# Side-chain choices for a minibinder against a Helicobacter surface protein

The surface that this binder covers is made mostly of loops rich in aromatic side chains, with charged residues nearby in the loops and on a helix. It belongs to a Helicobacter protein annotated as "bacterial surface protein 26-residue", and the sequence here may be one domain of it. All the structures and outcomes below are computed, and none has been measured.

Target sequence: MSKKIYKPQTKEELENLVNDESIHLGDIDTSAIDYMAFLFRDSTRKDFSGIESWDVSNVTNMGYMFSGAKFFNADISKWNVSKVTYMGYMFENAKSFNQPLNSWDVSNVTIMAYMFSGAKSFNQPLDSWDTSNVTNMAGMFGDATSFNQPLESWDISNVEYIAYMLSGAESFNQSLESWNLTIRERKICFG

Starting binder, 64 residues: MSKEEAKDVLIALRDKGRAAALDFLGLTGLPDEDRAKLREVLKDPNPSEEAIKRAGREYFDVDL

Structure prediction before any mutation:
Amino acid sequence: MSKKIYKPQTKEELENLVNDESIHLGDIDTSAIDYMAFLFRDSTRKDFSGIESWDVSNVTNMGYMFSGAKFFNADISKWNVSKVTYMGYMFENAKSFNQPLNSWDVSNVTIMAYMFSGAKSFNQPLDSWDTSNVTNMAGMFGDATSFNQPLESWDISNVEYIAYMLSGAESFNQSLESWNLTIRERKICFG
Amino acid sequence: MSKEEAKDVLIALRDKGRAAALDFLGLTGLPDEDRAKLREVLKDPNPSEEAIKRAGREYFDVDL
Repeated sequence: MSKKIYKPQTKEELENLVNDESIHLGDIDTSAIDYMAFLFRDSTRKDFSGIESWDVSNVTNMGYMFSGAKFFNADISKWNVSKVTYMGYMFENAKSFNQPLNSWDVSNVTIMAYMFSGAKSFNQPLDSWDTSNVTNMAGMFGDATSFNQPLESWDISNVEYIAYMLSGAESFNQSLESWNLTIRERKICFG
Repeated sequence: MSKEEAKDVLIALRDKGRAAALDFLGLTGLPDEDRAKLREVLKDPNPSEEAIKRAGREYFDVDL
């Protein structure tokens, strides 16, 4: 692993570094950072190379991290997200994003609301995810127009909010029978 | 860290509404005093953007 040049100690220091597009993301040692919510929200950055190497193992919140980051499509499959509890809106309108995430340990996540809402290119398997602590999946794949992956393996027993989870997911054609949704819940999920 | 989390709760409120802000607040590490200030702001189900900016400056010394 190459020597890192910058080691921000606060989210504010990290924000200043990532907002300077002359700085290569691979030069940043993120290991001291435990909070990355909103970091690349609405970013127009086109070159995310080097972000794959980030140590995110201490991060607890990634909400909105790439929300509206329209060019983001780096392979973050190797990130250790096992401490993250909030992933709401993480890839909302990340229109180019389509990288594997099935290896992620999401077992501590409680909020996935709108996580892929408007992520129009996303179509990767998620069937290995442990969703047993998730309480909110509202809008999770809303308008995720390319998404068509099996979800029946998910434990949704703690999900309290499922409204619009698959609304406008026009390519989705997978069975959800194992979820045992009522007629009303099914209507709300696809509404 | 507490200023950054409080700012982001207010951004969630401004951009996504009260329910999203409450979900986010519940998963912050903010002290009880700061949580109480944010809950007071969140009593308004539809605050103006200016009211949200004012709360950021007055309670947390942050600019939205």

At the start, the binder's first helix forms salt bridges from D8, D15 and K16 to target K11, R41 and E92, respectively. Its second helix presents D23, F24 and L27 to the target's loops. Each round makes substitutions in the parent sequence, meaning the best design so far, and is judged against it. Residues belong to the binder unless marked as the target's.

## Round 1: L27Y

What happens when L27Y puts an aromatic ring on the second helix?

Result: The modelled interface improves greatly. L27 rests against target Y86 and I111. Y27 keeps those neighbours, reaches target T85 and T110, and hydrogen-bonds to the latter, while its backbone bonds to target N61. The broader ring and its polar tip probably suit this mix of threonines and hydrophobic groups, outweighing a lost hydrogen bond between D23 and target N136. L27Y is carried forward.

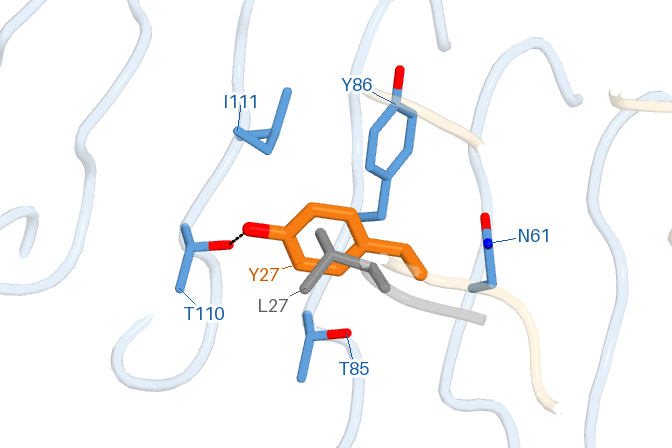
L27Y is shown with the old side chain in gray, the new one in orange, and target N61, T85, Y86, T110 and I111 in blue. Here and below, any dashes link polar atoms that lie close in one sampled model; the text counts only contacts that most of the models share.

## Round 2: E5F/K16Q

How does the design fare when E5F/K16Q removes two charges from the first helix?

Result: It ranks far worse, and the parent sequence stays. F5 lies against target Y35, as E5 does. Q16 still meets target Y64 and Y89 but lacks the lysine's salt bridge to target E92, and F24 loses touch with target N61. The missing charge pair may matter, although the two substitutions cannot be judged separately.

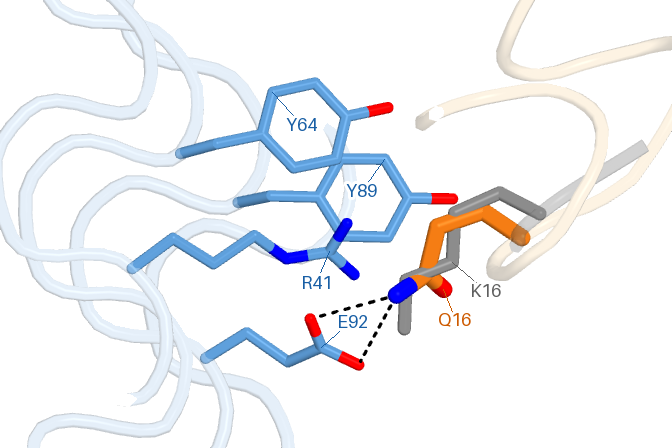
K16Q is shown with target R41, Y64, Y89 and E92.

## Round 3: E5L/K16R

What does E5L/K16R do at the same two positions?

Result: Predicted binding is much weaker, so neither substitution is kept. L5 retains the contact with target Y35, and R16 retains both the packing with target Y64 and Y89 and the salt bridge to target E92. Only the contact between F24 and target N61 disappears, which hardly explains so large a drop. Rounds 2 and 3 both make E5 hydrophobic, a possible shared cause.

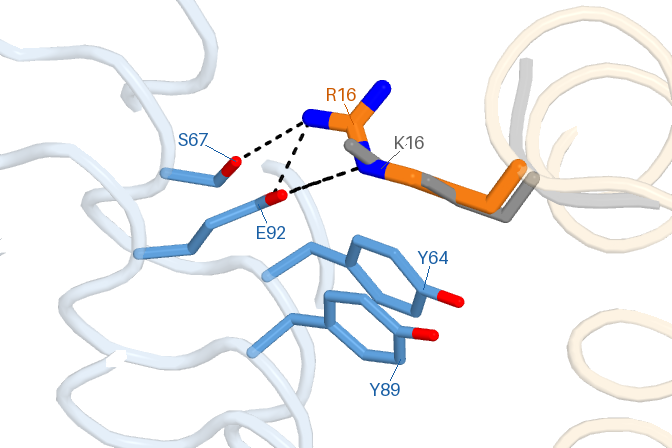
K16R appears beside target Y64, S67, Y89 and E92.

## Round 4: D23Y/F24A

D23Y/F24A moves an aromatic ring one position back along the second helix. How does the calculation respond?

Result: The pair is strongly disfavored and is dropped. In the parent sequence, D23 hydrogen-bonds to target Y86 and touches target I111, while F24 nestles among target Y35, A37, F38, N61, Y64 and Y86. The variant cannot be placed reliably, so its contacts are unknown. Alanine would plausibly leave that aromatic patch unfilled, though Y23 may also contribute.

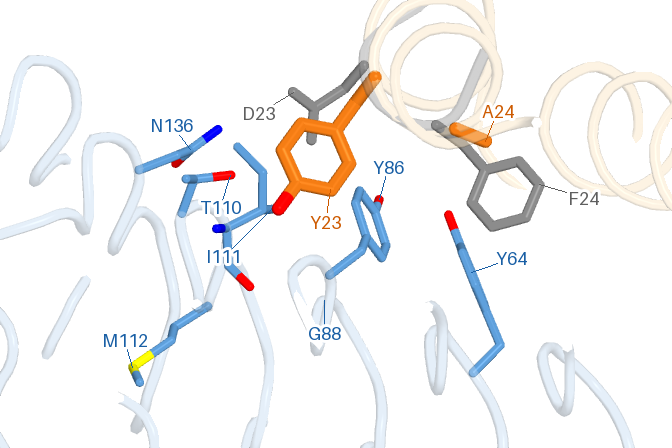
D23Y/F24A is laid onto the parent's pose near target Y64, Y86, I111 and N136.

## Round 5: D8F/I11Y

What follows when D8F/I11Y adds two rings to the first helix?

Result: The modelled interface deteriorates sharply, and the parent sequence stands. D8 pairs with target K11, hydrogen-bonds to target Y35 and touches target F38, while I11 lies against target F38 and R41. No trustworthy arrangement emerges for the variant. Phenylalanine cannot replace the aspartate's polar bonds, and either ring might crowd the site.

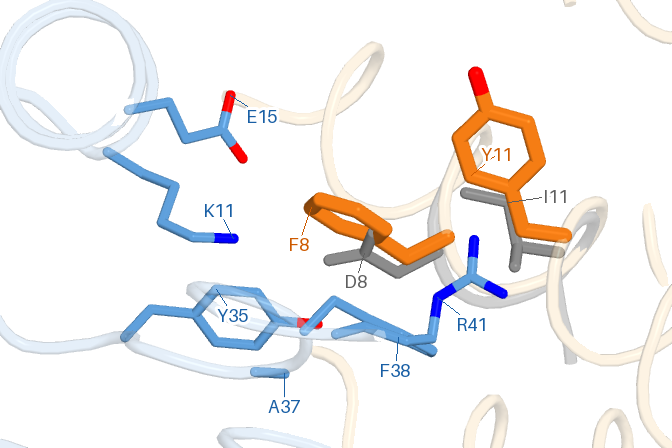
D8F/I11Y is drawn with target K11, E15, Y35, F38 and R41.

## Round 6: A12L/F24D

How does A12L/F24D, with one substitution on each helix, compare with the parent sequence?

Result: It ranks far worse and is set aside. A12 only grazes target F38 and Y64, whereas F24 is surrounded by the aromatic patch. The variant's position on the target is too uncertain to assign new contacts. Burying a carboxylate among those rings would probably be costly, but L12 could share the blame.

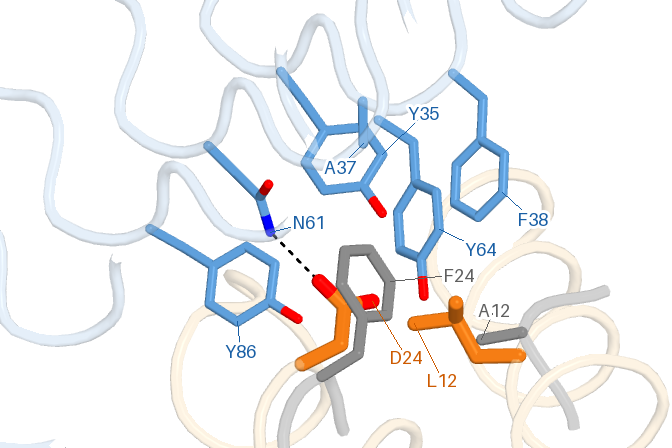
A12L/F24D is shown among target Y35, A37, F38, N61, Y64 and Y86.

## Round 7: K16G/Y27F

K16G/Y27F removes a side chain from the first helix and a hydroxyl from the second. What is the effect?

Result: Expected binding is much weaker, so K16 and Y27 remain. G16 gives up the lysine's contacts with target Y64, Y89 and E92. F27 keeps the tyrosine's packing and backbone bond but loses the hydrogen bond to target T110, and F24 parts from target Y64. Any of these losses could contribute, as could glycine's tendency to loosen a helix.

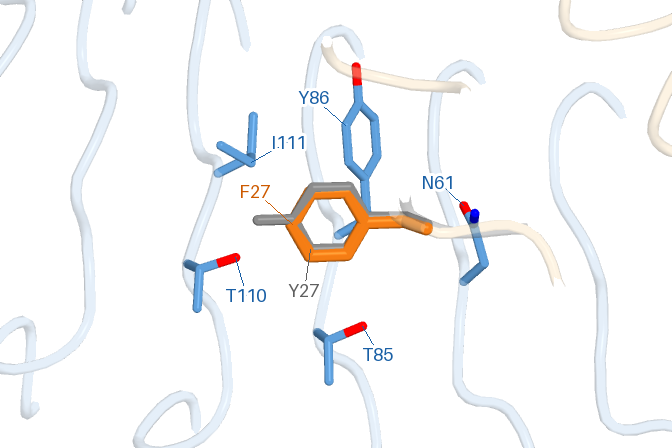
Y27F is drawn with target N61, T85, Y86, T110 and I111.

## Round 8: E4S/G29N

E4S/G29N alters the beginning of the first helix and a loop after the second. How does it rank?

Result: It ranks better and becomes the parent sequence. E4 sits close to the like charges of target E12 and E15, whereas S4 hydrogen-bonds to target K11. N29 brushes target D34 and Y35, where glycine has no lasting contact. Relief of repulsion is a reasonable explanation, though E4S is not tested alone. The gain comes even as D8 nears target E15, D23 loosens from target I111 and F24 leaves target N61.

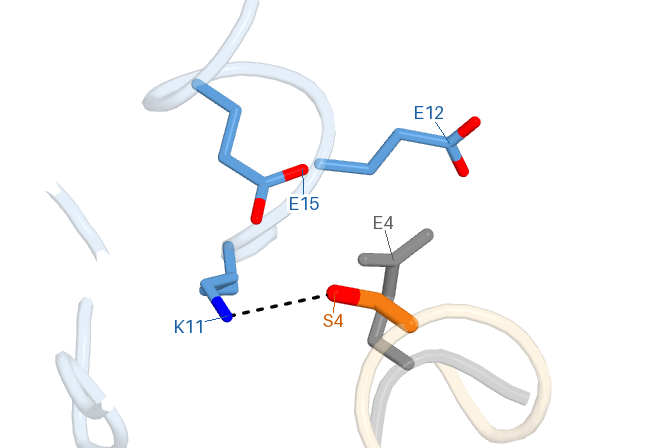
E4S appears beside target K11, E12 and E15.

## Round 9: M1K/D23E

What happens when M1K/D23E puts lysine at the N-terminus and a longer acid on the second helix?

Result: The calculation favors the pair, and both are carried forward. D23 only skims target Y86, I111 and N136, while E23 settles against the first two and hydrogen-bonds to the third. K1, like M1, makes only glancing contact with target E12, and also grazes target D34. Glutamate's extra methylene probably supplies useful reach, although the lysine may help near those acids.

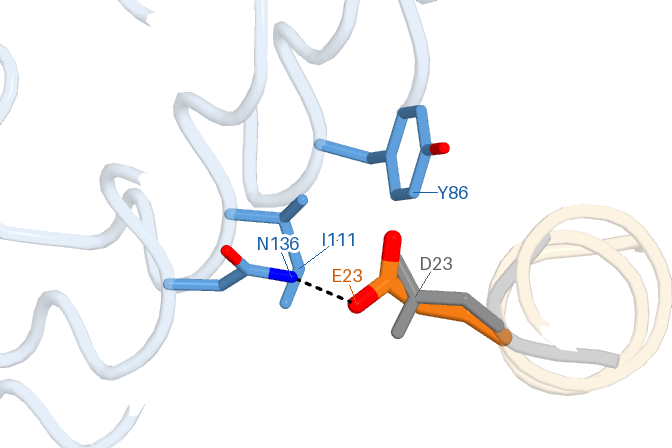
D23E is shown with target Y86, I111 and N136.

## Round 10: D8V/N29K

How does the design respond to D8V/N29K, in the first helix and the loop after the second?

Result: The modelled interface deteriorates greatly, and the pair is discarded. D8 has polar bonds to target K11 and Y35, while N29 lies only loosely by target D34 and Y35. The variant finds no dependable placement. As in round 5, a hydrophobic residue replaces D8, which suggests that its bonds matter, though neither round isolates it.

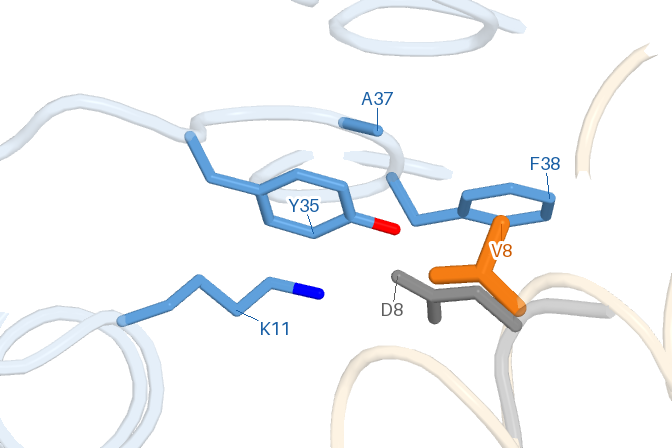
D8V is laid onto the parent's pose beside target K11, Y35, A37 and F38.

## Round 11: R14Y/F24M

What comes of R14Y/F24M, which adds a ring to the first helix and takes one from the second?

Result: Predicted binding is weaker, and the parent sequence is retained. Y14 removes the like-charge encounter between R14 and target R41 but finds no stable partner. M24 still meets target Y35, F38 and Y86, yet loses target A37, N61 and Y64. A flexible methionine seems to cover this patch less fully than a flat ring, although the effect of Y14 is unresolved.

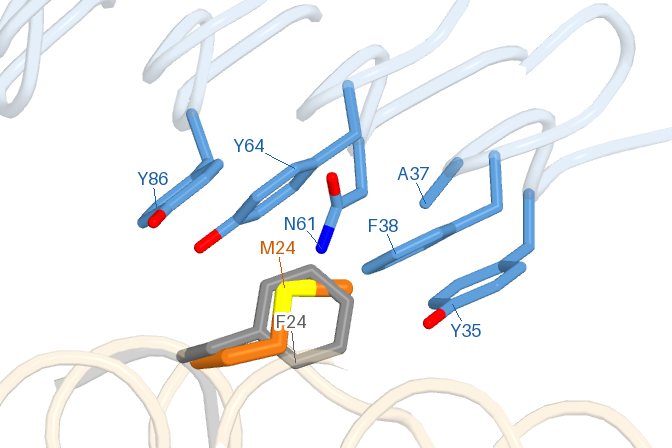
F24M is drawn among target Y35, A37, F38, N61, Y64 and Y86.

## Round 12: E23R

What does reversing a charge on the second helix with E23R do?

Result: The variant ranks worse, so E23 stays. R23 touches target I111 but loses the glutamate's packing with target Y86 and its hydrogen bond to target N136. This lone substitution shows that position 23 affects the ranking, probably because glutamate has a suitable length and can accept a hydrogen bond from the asparagine.

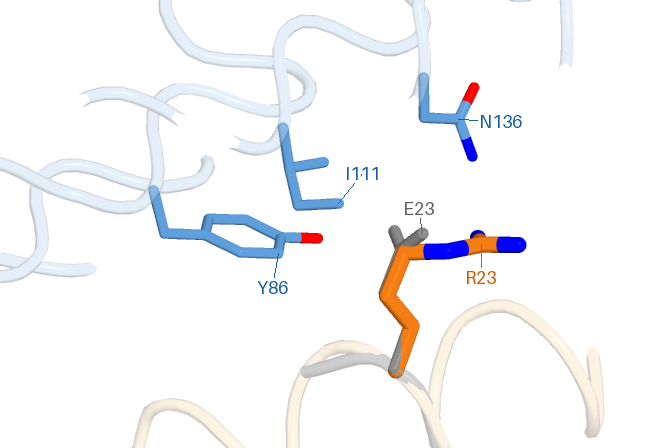
E23R appears with target Y86, I111 and N136.

## Round 13: E23D/Y27A

E23D/Y27A shortens two side chains on the second helix. How does it fare?

Result: It is disfavored by the calculation and is not kept. D23 holds the hydrogen bond to target N136 without the glutamate's packing. A27 touches only target Y86, giving up target N61, T85, T110 and I111. Elsewhere, A20 gains contact with target Y89, while S4 loses target E15 and I11 loses target R41. Thinner coverage of the loops is the likely cost.

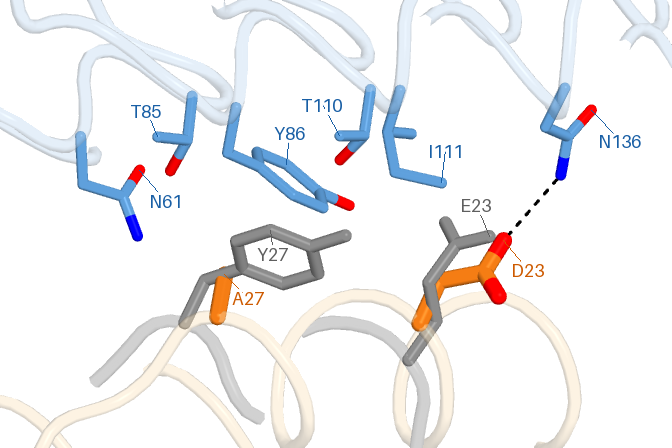
E23D/Y27A is shown with target N61, T85, Y86, T110, I111 and N136.

## Round 14: A12V/E23D

What if A12V/E23D enlarges a first-helix residue while shortening the second-helix acid?

Result: Modelled binding is weaker, leaving the parent sequence in place. V12 meets target F38 and Y64 more fully than alanine does, but F24 loses target Y35 and I11 loses target R41. D23 only brushes target Y86 and I111 and lacks the bond to target N136. Either shorter reach at 23 or crowding at 12 could be responsible.

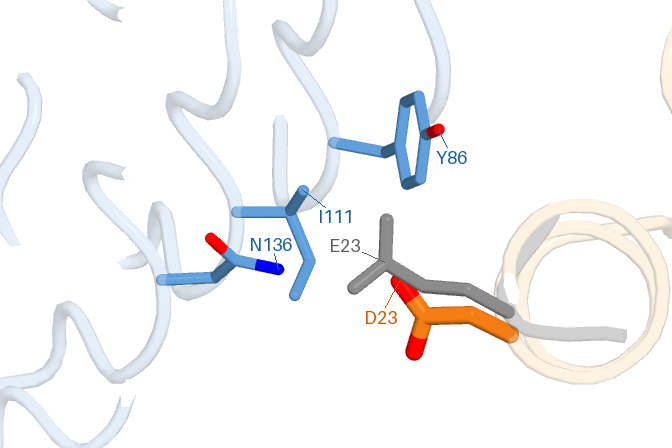
E23D is drawn beside target Y86, I111 and N136.

## Round 15: A12L

How does A12L, on the first helix, perform by itself?

Result: It ranks worse, and A12 is kept. Leucine turns the alanine's light touch on target F38 and Y64 into full contact, but I11 loses target F38 and S4 loses its hydrogen bond to target E15. As with valine, extra bulk here may disturb the fit of neighbouring side chains.

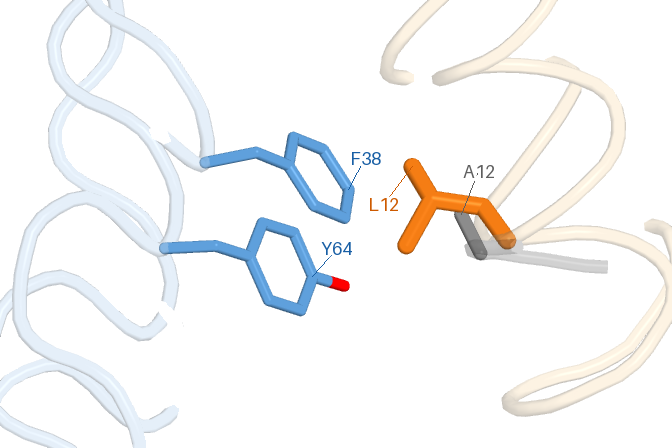
A12L appears with target F38 and Y64.

## What the target wants from a binder

The best design is that of round 9, which carries M1K/E4S/D23E/L27Y/G29N and ranks far better than the start.

Final sequence: KSKSEAKDVLIALRDKGRAAALEFLGYTNLPDEDRAKLREVLKDPNPSEEAIKRAGREYFDVDL

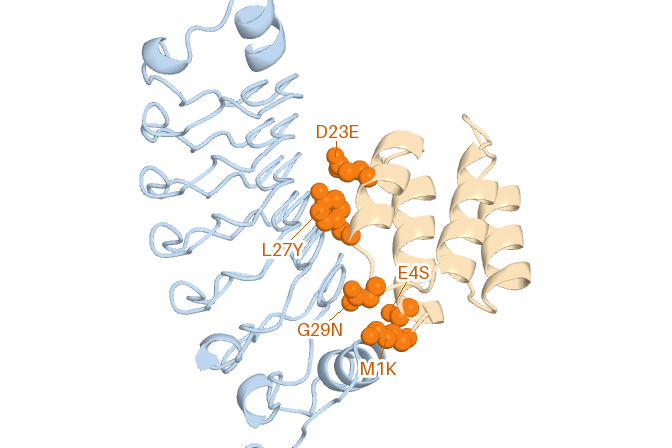
The final complex shows the target in pale blue and the binder in pale orange, with side chains that differ from the start as orange spheres.

On the second helix, the predictions favor phenylalanine at 24 in the target's aromatic patch, tyrosine at 27 reaching target T110, and glutamate at 23 beside target N136. Single substitutions support the choices at 23 and 27, while the case for 24 rests on paired ones.

On the first helix, they favor aspartate at 8 for target K11 and Y35, lysine at 16 for target Y64, Y89 and E92, and a small, neutral polar residue at 4, all inferred from paired substitutions. The best design also keeps E5 against target Y35, I11 against target F38, and the untested salt bridge from D15 to target R41.

The predictions argue against side chains larger than alanine at 12 and against arginine at 23. With less certainty about individual causes, they also disfavor an acid at 4, hydrophobic replacements at 5 or 8, and removing the ring at 24 or 27.